Side chains at a minibinder interface with cysteine dioxygenase

A histidine on an exposed strand marked the binding site on the target, cysteine dioxygenase from Helotiales. Its backbone paired with the first strand of a 68-residue minibinder, as neighboring strands do in a sheet. All structures and outcomes described here were computed, and none was measured.

Target sequence: MAPSIAKDALGSGSSLSPATKSTSLNPFETLVSDLSRILGPSSGLDSSEVDVKQLQKLMESYESSEEDWRRYAFEDLSRGYTRNLVDEGNGKSNLLLLVWTPNKGSPVHDHADAHCLMKILKGTLKETRFDFPRNNATAPQVIKETVYQQGEVTYMADELGLHKISNPDEGEIAVSLHLYTPPNAAKEGCNIFNEHTGKRSHVTQSNFYSEFGRKVGA

Starting binder: MTIEELEEKAYDLDVEDLFEFIDELEELTGEEVESIEFIKGEDGKNYAVFYNEDGEEFQTFRALFPFQ

Backbone model:
């Protein structure tokens, strides 16, 4: 009685806005909370201190249901994809949800000395991995191509090379969840590479398409 | 190729065309693109800002964020 009564008194029906309902987390929001907890005060100081296997297992355990994460998933077909900030892990990460336009993809890019875990929440994504280009400005060499289905999780970091991600479906969007830790790309950007010549350019982006379920500048 | 033609291309630039665009911009301006910043300006509009090897801004275009 006492815990239930205290909660009811604090969250009376009239004060149960969407924000106050956050005490009742859906499975996706539980995943977000658990990822942040694992990254805690002692993790994310640099990339060597992060327990990637634990994070990966946690992401693998979530069974994707669109109703759990739809509020974060902003589609814009005029772009290759949207980047939607879900959580910042108390400054130790960026957890992004990406909505991929049919037949579009990312550039070939590095990860700014950060771990990247990618989970497919809906649809299919193709990952193409490359070795870093040599100083002779030659095309980066493809070393692996993998098509990932819903539920699959992959790990990427700069010691594994470069990659691009693409949605191979010509008619359906894909959705992926990305955990970057530490959040270097959001702060300092990353490099993109011409897959035909190996030319490198540095790219920074000042904002996301949405933050915490709300479009930026809406 | 004119600066106005590049401006039109930049607005809805696709990721797959980005490096061809960079090459055209370099040829037109004589600059070498070292970095690109995708920002929202004070007017609420989206821009791509191009920097040379010396870190100097040399060109800005209205642009949708191709990675956003």

Binder residues Glu34, Ile36 and Phe38 made backbone hydrogen bonds along the target from His202 to Ser206. The binder's second helix laid Leu18 and Phe19 against target Ile192 and offered Asp23 and Glu26 to target Lys199. Each design was compared with the baseline, the best sequence up to that point.

The first design had arginine in place of Glu26, aspartate in place of Glu34 and valine in place of Phe67. Following these substitutions, the target was predicted to be bound worse than by the baseline. Arginine brought a like charge near target Lys199 and lost the salt bridge, while Asp34 kept the old interactions. In the binder's tail, Phe67 had rested on target Tyr81, Pro107, Val203 and Gln205, but the smaller valine met Asn207 instead. The whole binder also shifted, and no single cause could be assigned.

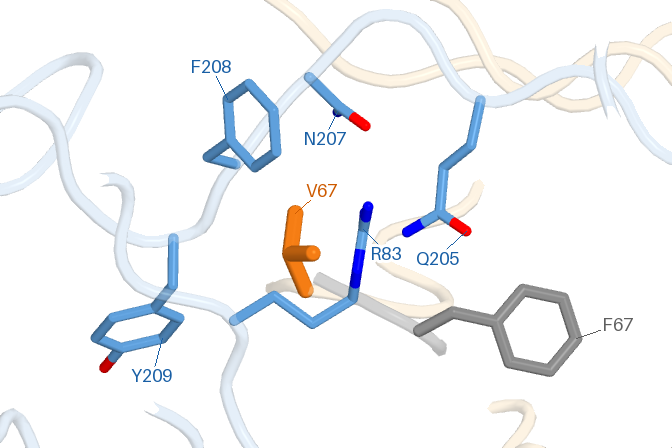
Valine (orange) in place of Phe67 (gray), with target Arg83, Gln205 and Asn207 in blue and the old binder laid onto the new pose. Throughout, dashed lines are the polar contacts of just the one model drawn; the text follows the consensus of the predictions, so the two can differ.

The variant with tyrosine in place of Phe19, alanine in place of Ser35 and lysine in place of Gln68 probably bound worse, according to the calculations. Tyr19 gained hydrogen bonds to the target backbone at Val108 and Phe193 but left Ile192. Ala35 only grazed target His202, and residue 68 moved from target Phe208 to Tyr209. New hydrogen bonds thus did not guarantee a better design.

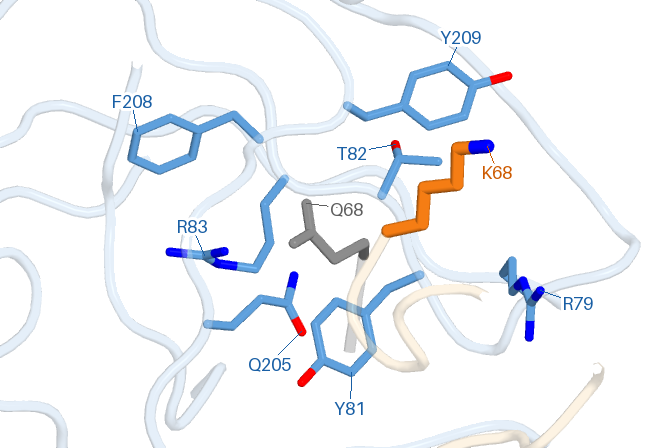
Lysine in place of Gln68, with target Arg83, Phe208 and Tyr209.

The sequence containing asparagine in place of Ile39, leucine in place of Phe65 and tryptophan in place of Gln68 bound with about the same predicted tightness. Leu65 settled against target Arg79 and Tyr209, whereas Asn39 loosened from target Ser206 and the bulky Trp68 left target Phe208 without finding a firm seat. Gains and losses may have cancelled.

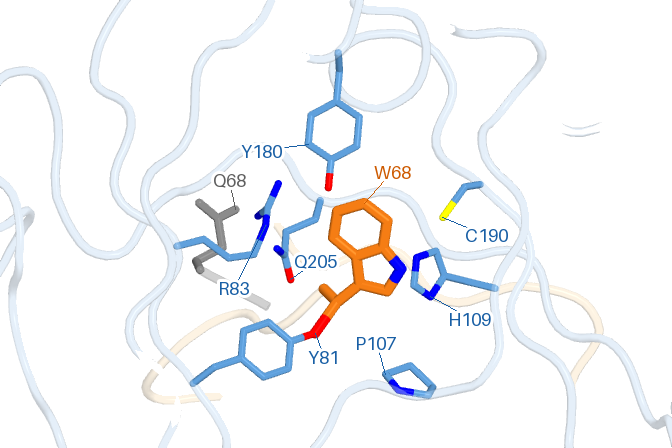
Tryptophan in place of Gln68, with target Tyr81, Arg83 and Gln205, the old binder overlaid on the new pose.

Against the baseline, the design with threonine in place of Ser35, methionine in place of Glu37 and glycine in place of Leu64 roughly tied on predicted affinity. On the binder's pairing strand, Thr35 still lay against target His202, and Met37 brushed target Thr204 as lightly as glutamate had. Glycine removed only a marginal loop contact with target Arg79.

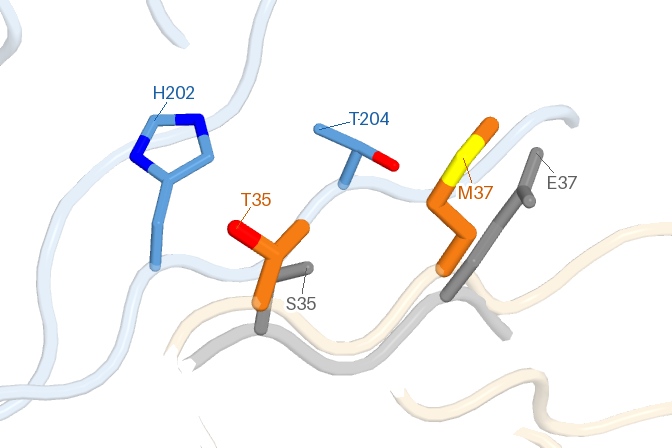
Threonine in place of Ser35 and methionine in place of Glu37, with target His202 and Thr204.

Our calculations indicated that glutamine in place of Glu26 was about neutral toward complex formation. The salt bridge from this helix position to target Lys199 became a hydrogen bond. An uncharged amide of similar length apparently served the lysine about as well as a carboxylate.

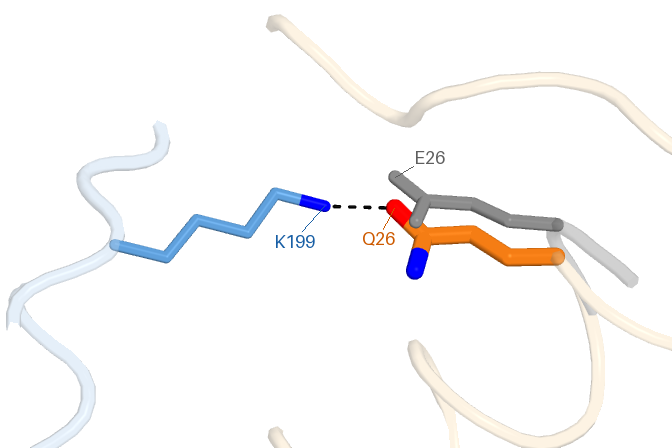
Glutamine in place of Glu26, with target Lys199.

Put simply, leucine in place of Ile36, tyrosine in place of Phe65 and arginine in place of Gln68 made the modelled binder stick less tightly. Leu36 preserved the strand pairing and reached target Val203, Tyr65 stayed peripheral, and residue 68 traded target Phe208 for Arg79. Elsewhere, binder Ile39 and Lys40 let go of target Ser206, and binder Phe67 left target Pro107. Those losses, or the meeting of two arginines, may have contributed.

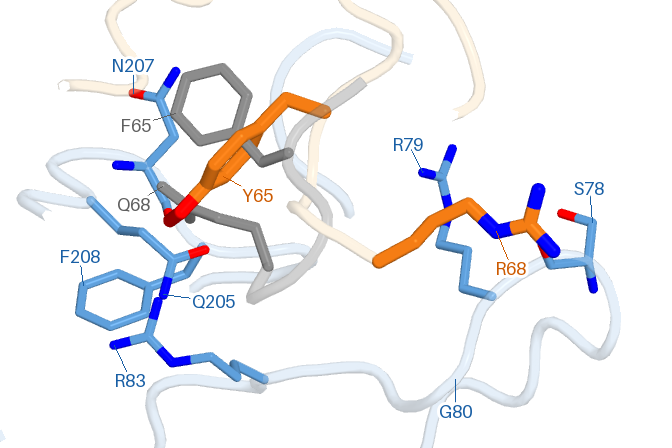
Arginine in place of Gln68 and tyrosine in place of Phe65, with target Arg79, Gln205 and Phe208, the old binder overlaid on the new pose.

With threonine in place of Ser35 alone, the target was expected to be bound about as well as by the baseline. Threonine generally suits a strand, but it leaned on target His202 just as serine had, and its extra methyl group brought no evident benefit.

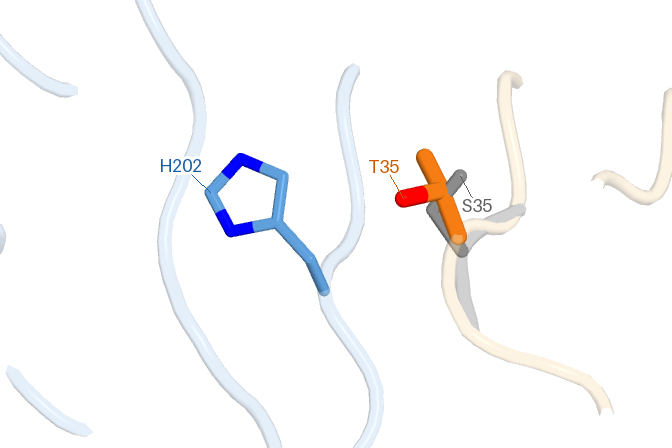
Threonine in place of Ser35, with target His202.

The variant with aspartate in place of Glu37 probably bound about equally, as modelled. The shorter acid formed a hydrogen bond to target Thr204, which glutamate had scarcely contacted. Farther along the binder strand, Ile39 and Lys40 lost their hold on target Ser206, perhaps offsetting the gain.

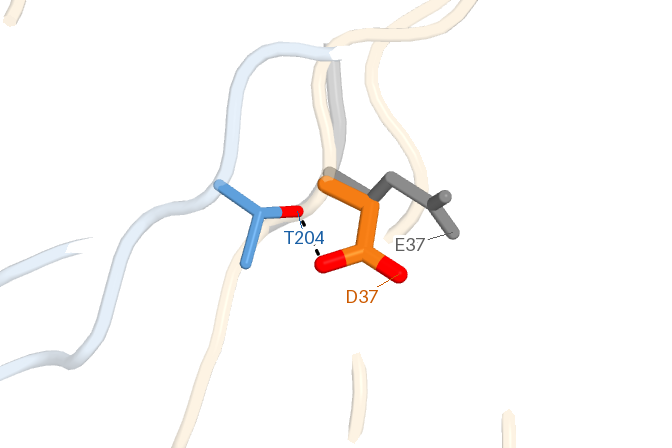
Aspartate in place of Glu37, with target Thr204.

The sequence containing glutamate in place of Asn46 was predicted to bind more tightly. Asparagine, on the binder's second strand, had made no lasting contact with the target. The longer, negatively charged glutamate formed a salt bridge with target Arg79, a likely source of the improvement. Binder Lys40 also gained a hydrogen bond to the backbone of target Val216, while binder Gln68 left target Phe208. This design became the baseline, and Glu46 was carried forward.

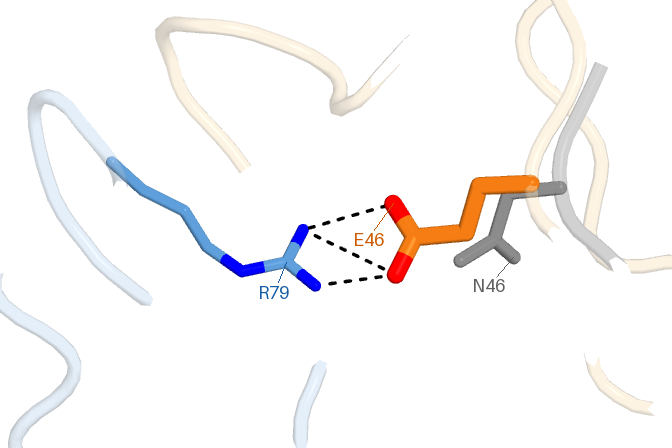
Glutamate in place of Asn46, with target Arg79.

Against this new baseline, the variant with tryptophan in place of Leu18 lost on predicted affinity. Leucine had made a hydrophobic contact from the second helix to target Ile192, whereas tryptophan found no stable partner. Its broad, rigid ring probably fitted this spot poorly.

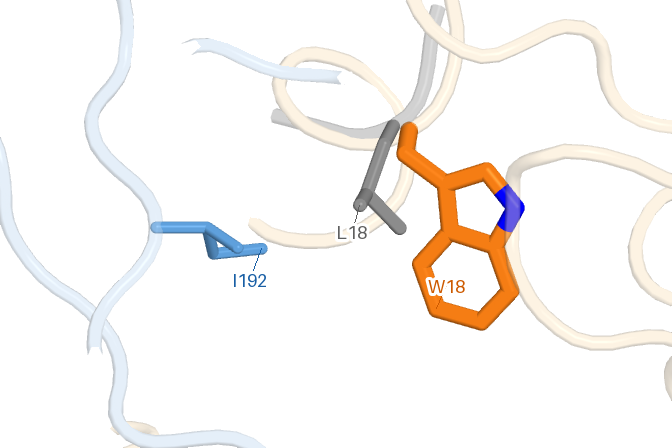
Tryptophan in place of Leu18, with target Ile192.

Our calculations indicated that phenylalanine in place of Leu18 disfavored complex formation. This ring did stay against target Ile192, so loss of that contact could not explain both results. With either aromatic residue, binder Ile39 left target Ser206 and binder Gln68 lost a backbone hydrogen bond with target Tyr81. Extra bulk at position 18 may have subtly disturbed how the binder sat.

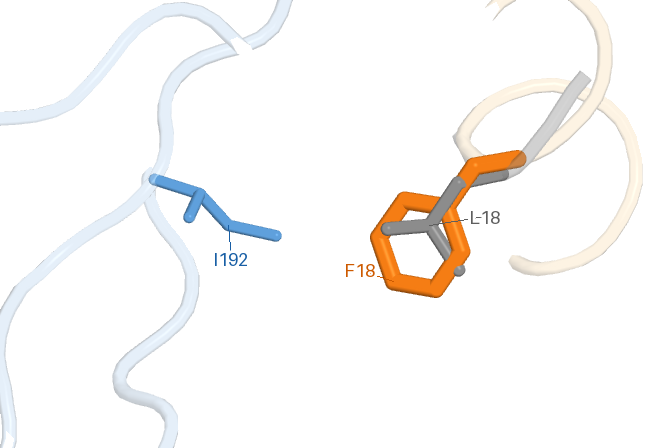
Phenylalanine in place of Leu18, with target Ile192.

Put simply, threonine in place of Glu34 left the modelled binder sticking much as before. The salt bridge to target Arg200 disappeared, but the backbone pairing with target His202 survived. At this strand position, the backbone seemed to matter more than the charge.

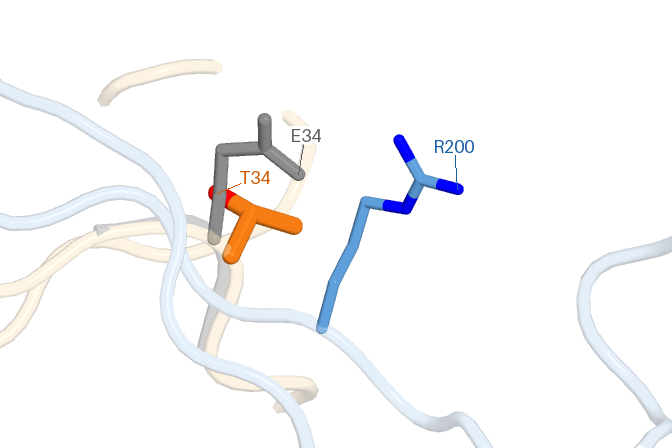
Threonine in place of Glu34, with target Arg200.

With glutamine in place of Phe19, the target was predicted to be bound worse than by the baseline. The ring had spread across target Ile192, Phe193, Asn194 and Lys199, and glutamine retained only Asn194. Binder Asp23 also lost its salt bridge to target Lys199, and binder Phe38 its backbone bonding to target Ser206. Giving up broad packing with little local replacement was a plausible cause.

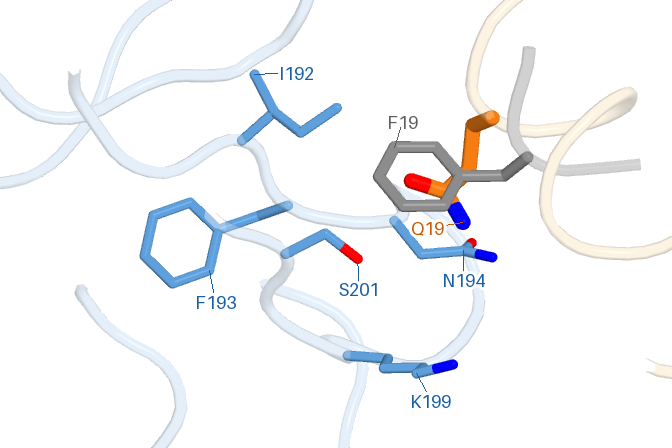
Glutamine in place of Phe19, with target Ile192, Phe193, Asn194 and Lys199.

The variant with serine in place of Glu46, asparagine in place of Pro66 and serine in place of Gln68 probably bound worse, by the same calculations. Short, neutral Ser46 could not keep the salt bridge to target Arg79. In the tail, position 66 lost its backbone bond with target Gly80, and position 68 those with target Tyr81 and Arg83. The result agreed with a useful role for Glu46, although the tail may have shared the blame.

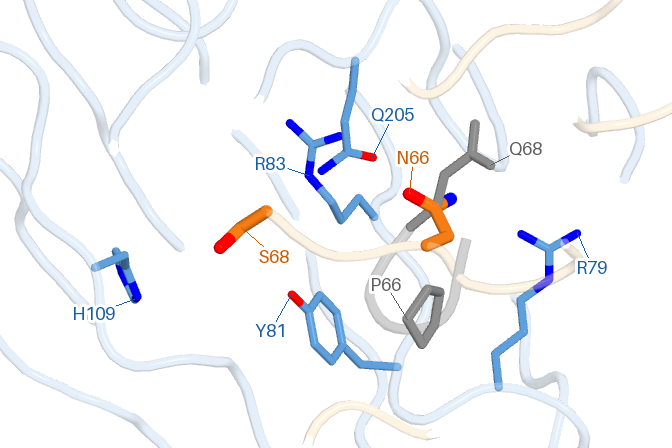
Serine in place of Gln68 and asparagine in place of Pro66, with target Arg79, Tyr81 and Arg83, the old binder overlaid on the new pose.

The sequence containing proline in place of Val15, alanine in place of Glu16 and leucine in place of Lys40 was computed to bind more tightly. In the loop before the second helix, valine had touched target Ser106 and Pro107, whereas proline lay against target Gly80 and Tyr81. Position 16, previously without a steady partner, made a backbone hydrogen bond with target Gly105, as did binder Asp14. Position 40 exchanged its bond to target Val216 for a backbone bond to target Ser206 and packing against Asn207.

Proline restricts the backbone and may have helped shape the loop, but no substitution was tested alone. The gain came despite lost salt bridges to target Lys104 and Lys199. All three substitutions joined Glu46 in the baseline.

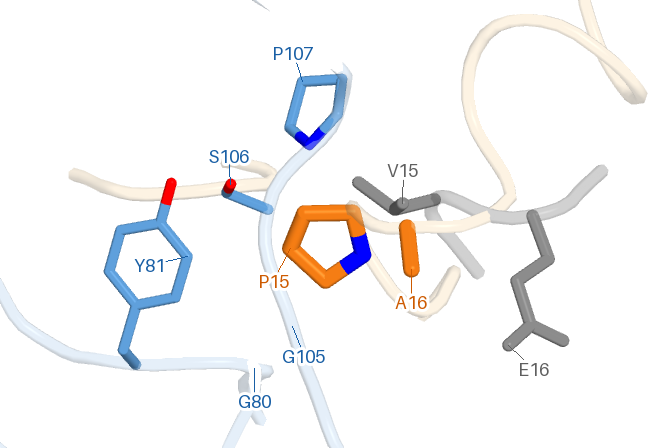
Proline in place of Val15 and alanine in place of Glu16, with target Gly80, Tyr81, Gly105, Ser106 and Pro107.

Against that baseline, the variant with isoleucine in place of Phe67 essentially tied on predicted affinity. By now the phenylalanine rested only on target Gln205. Isoleucine instead met target Pro107 and Val203 and made a backbone hydrogen bond to target Arg83, suggesting that another sizeable hydrophobic residue could serve in the tail.

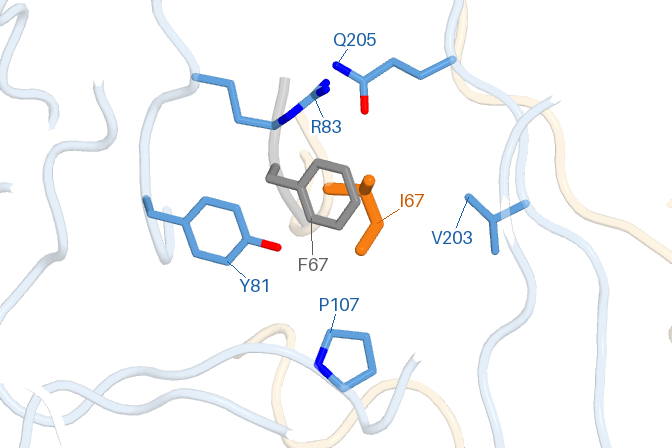
Isoleucine in place of Phe67, with target Arg83, Pro107, Val203 and Gln205.

Our calculations indicated that alanine in place of Glu57 had little effect on complex formation. Neither residue at this loop position engaged the target consistently, so removing the charge cost no interface contact.

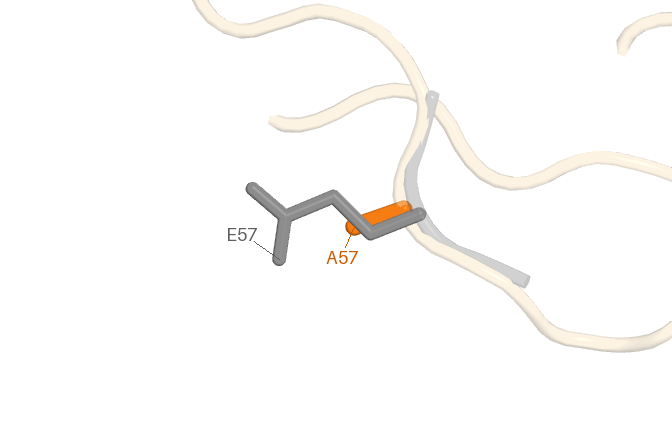
Alanine in place of Glu57, with no target residue near enough to be drawn.

Put simply, glutamate in place of Phe19, glutamine in place of Pro66 and isoleucine in place of Phe67 left the binder's predicted grip about the same. Glu19 lost part of the ring's footprint but kept target Phe193 and Asn194, reached Pro107 and hydrogen-bonded to the backbone of Val108. Gln66 bonded to target Tyr81 and Arg83, where proline had made little contact, and Ile67 again lay on target Pro107 and Val203. These additions may have compensated for the missing ring. The baseline was retained.

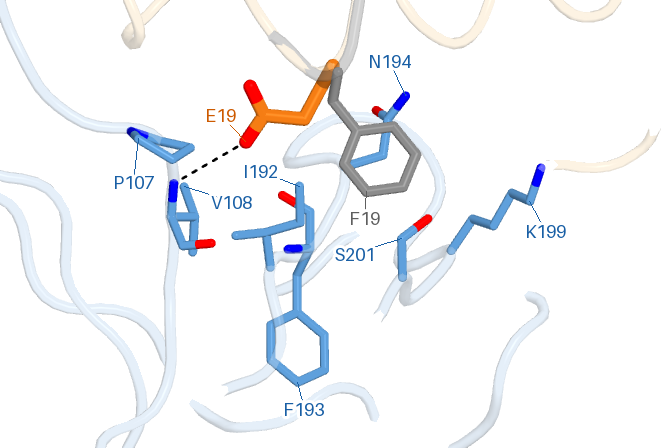
Glutamate in place of Phe19, with target Pro107, Val108, Ile192, Phe193 and Asn194.

The best design overall therefore carried Pro15, Ala16, Leu40 and Glu46. It was predicted to bind far better than the starting binder, and its interface was modelled with confidence.

Final binder: MTIEELEEKAYDLDPADLFEFIDELEELTGEEVESIEFILGEDGKEYAVFYNEDGEEFQTFRALFPFQ

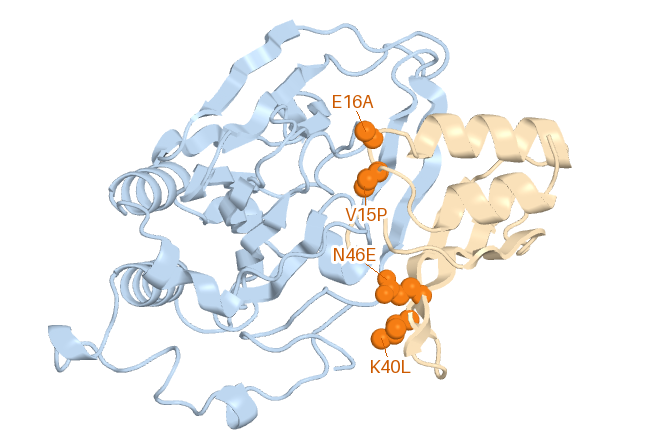
The whole final complex, with the target pale blue, the binder pale orange and the side chains that differ from the start as orange spheres.

The predictions favored a binder whose strand paired through positions 34, 36 and 38 with target His202 to Ser206, with Phe38 covering target Val203 and Gln205. Beside that strand, they favored leucine at binder position 18 against target Ile192 and a broadly packing phenylalanine at 19, where glutamate was tolerated in a design that also changed the tail. They rewarded glutamate at binder position 46, facing target Arg79, and, as a group, Pro15 and Ala16 against the target's loops with Leu40 beside target Asn207.

Individual substitutions at binder positions 34, 35, 37 and 57 made little predicted difference, as did glutamine at 26 and isoleucine at 67. The clearest choices to avoid were large aromatic rings at 18 and glutamine at 19. Arginine at 26, serine at 46 and valine at 67 also appeared in designs with weaker predicted binding, but always alongside other substitutions, so the case against each was less certain.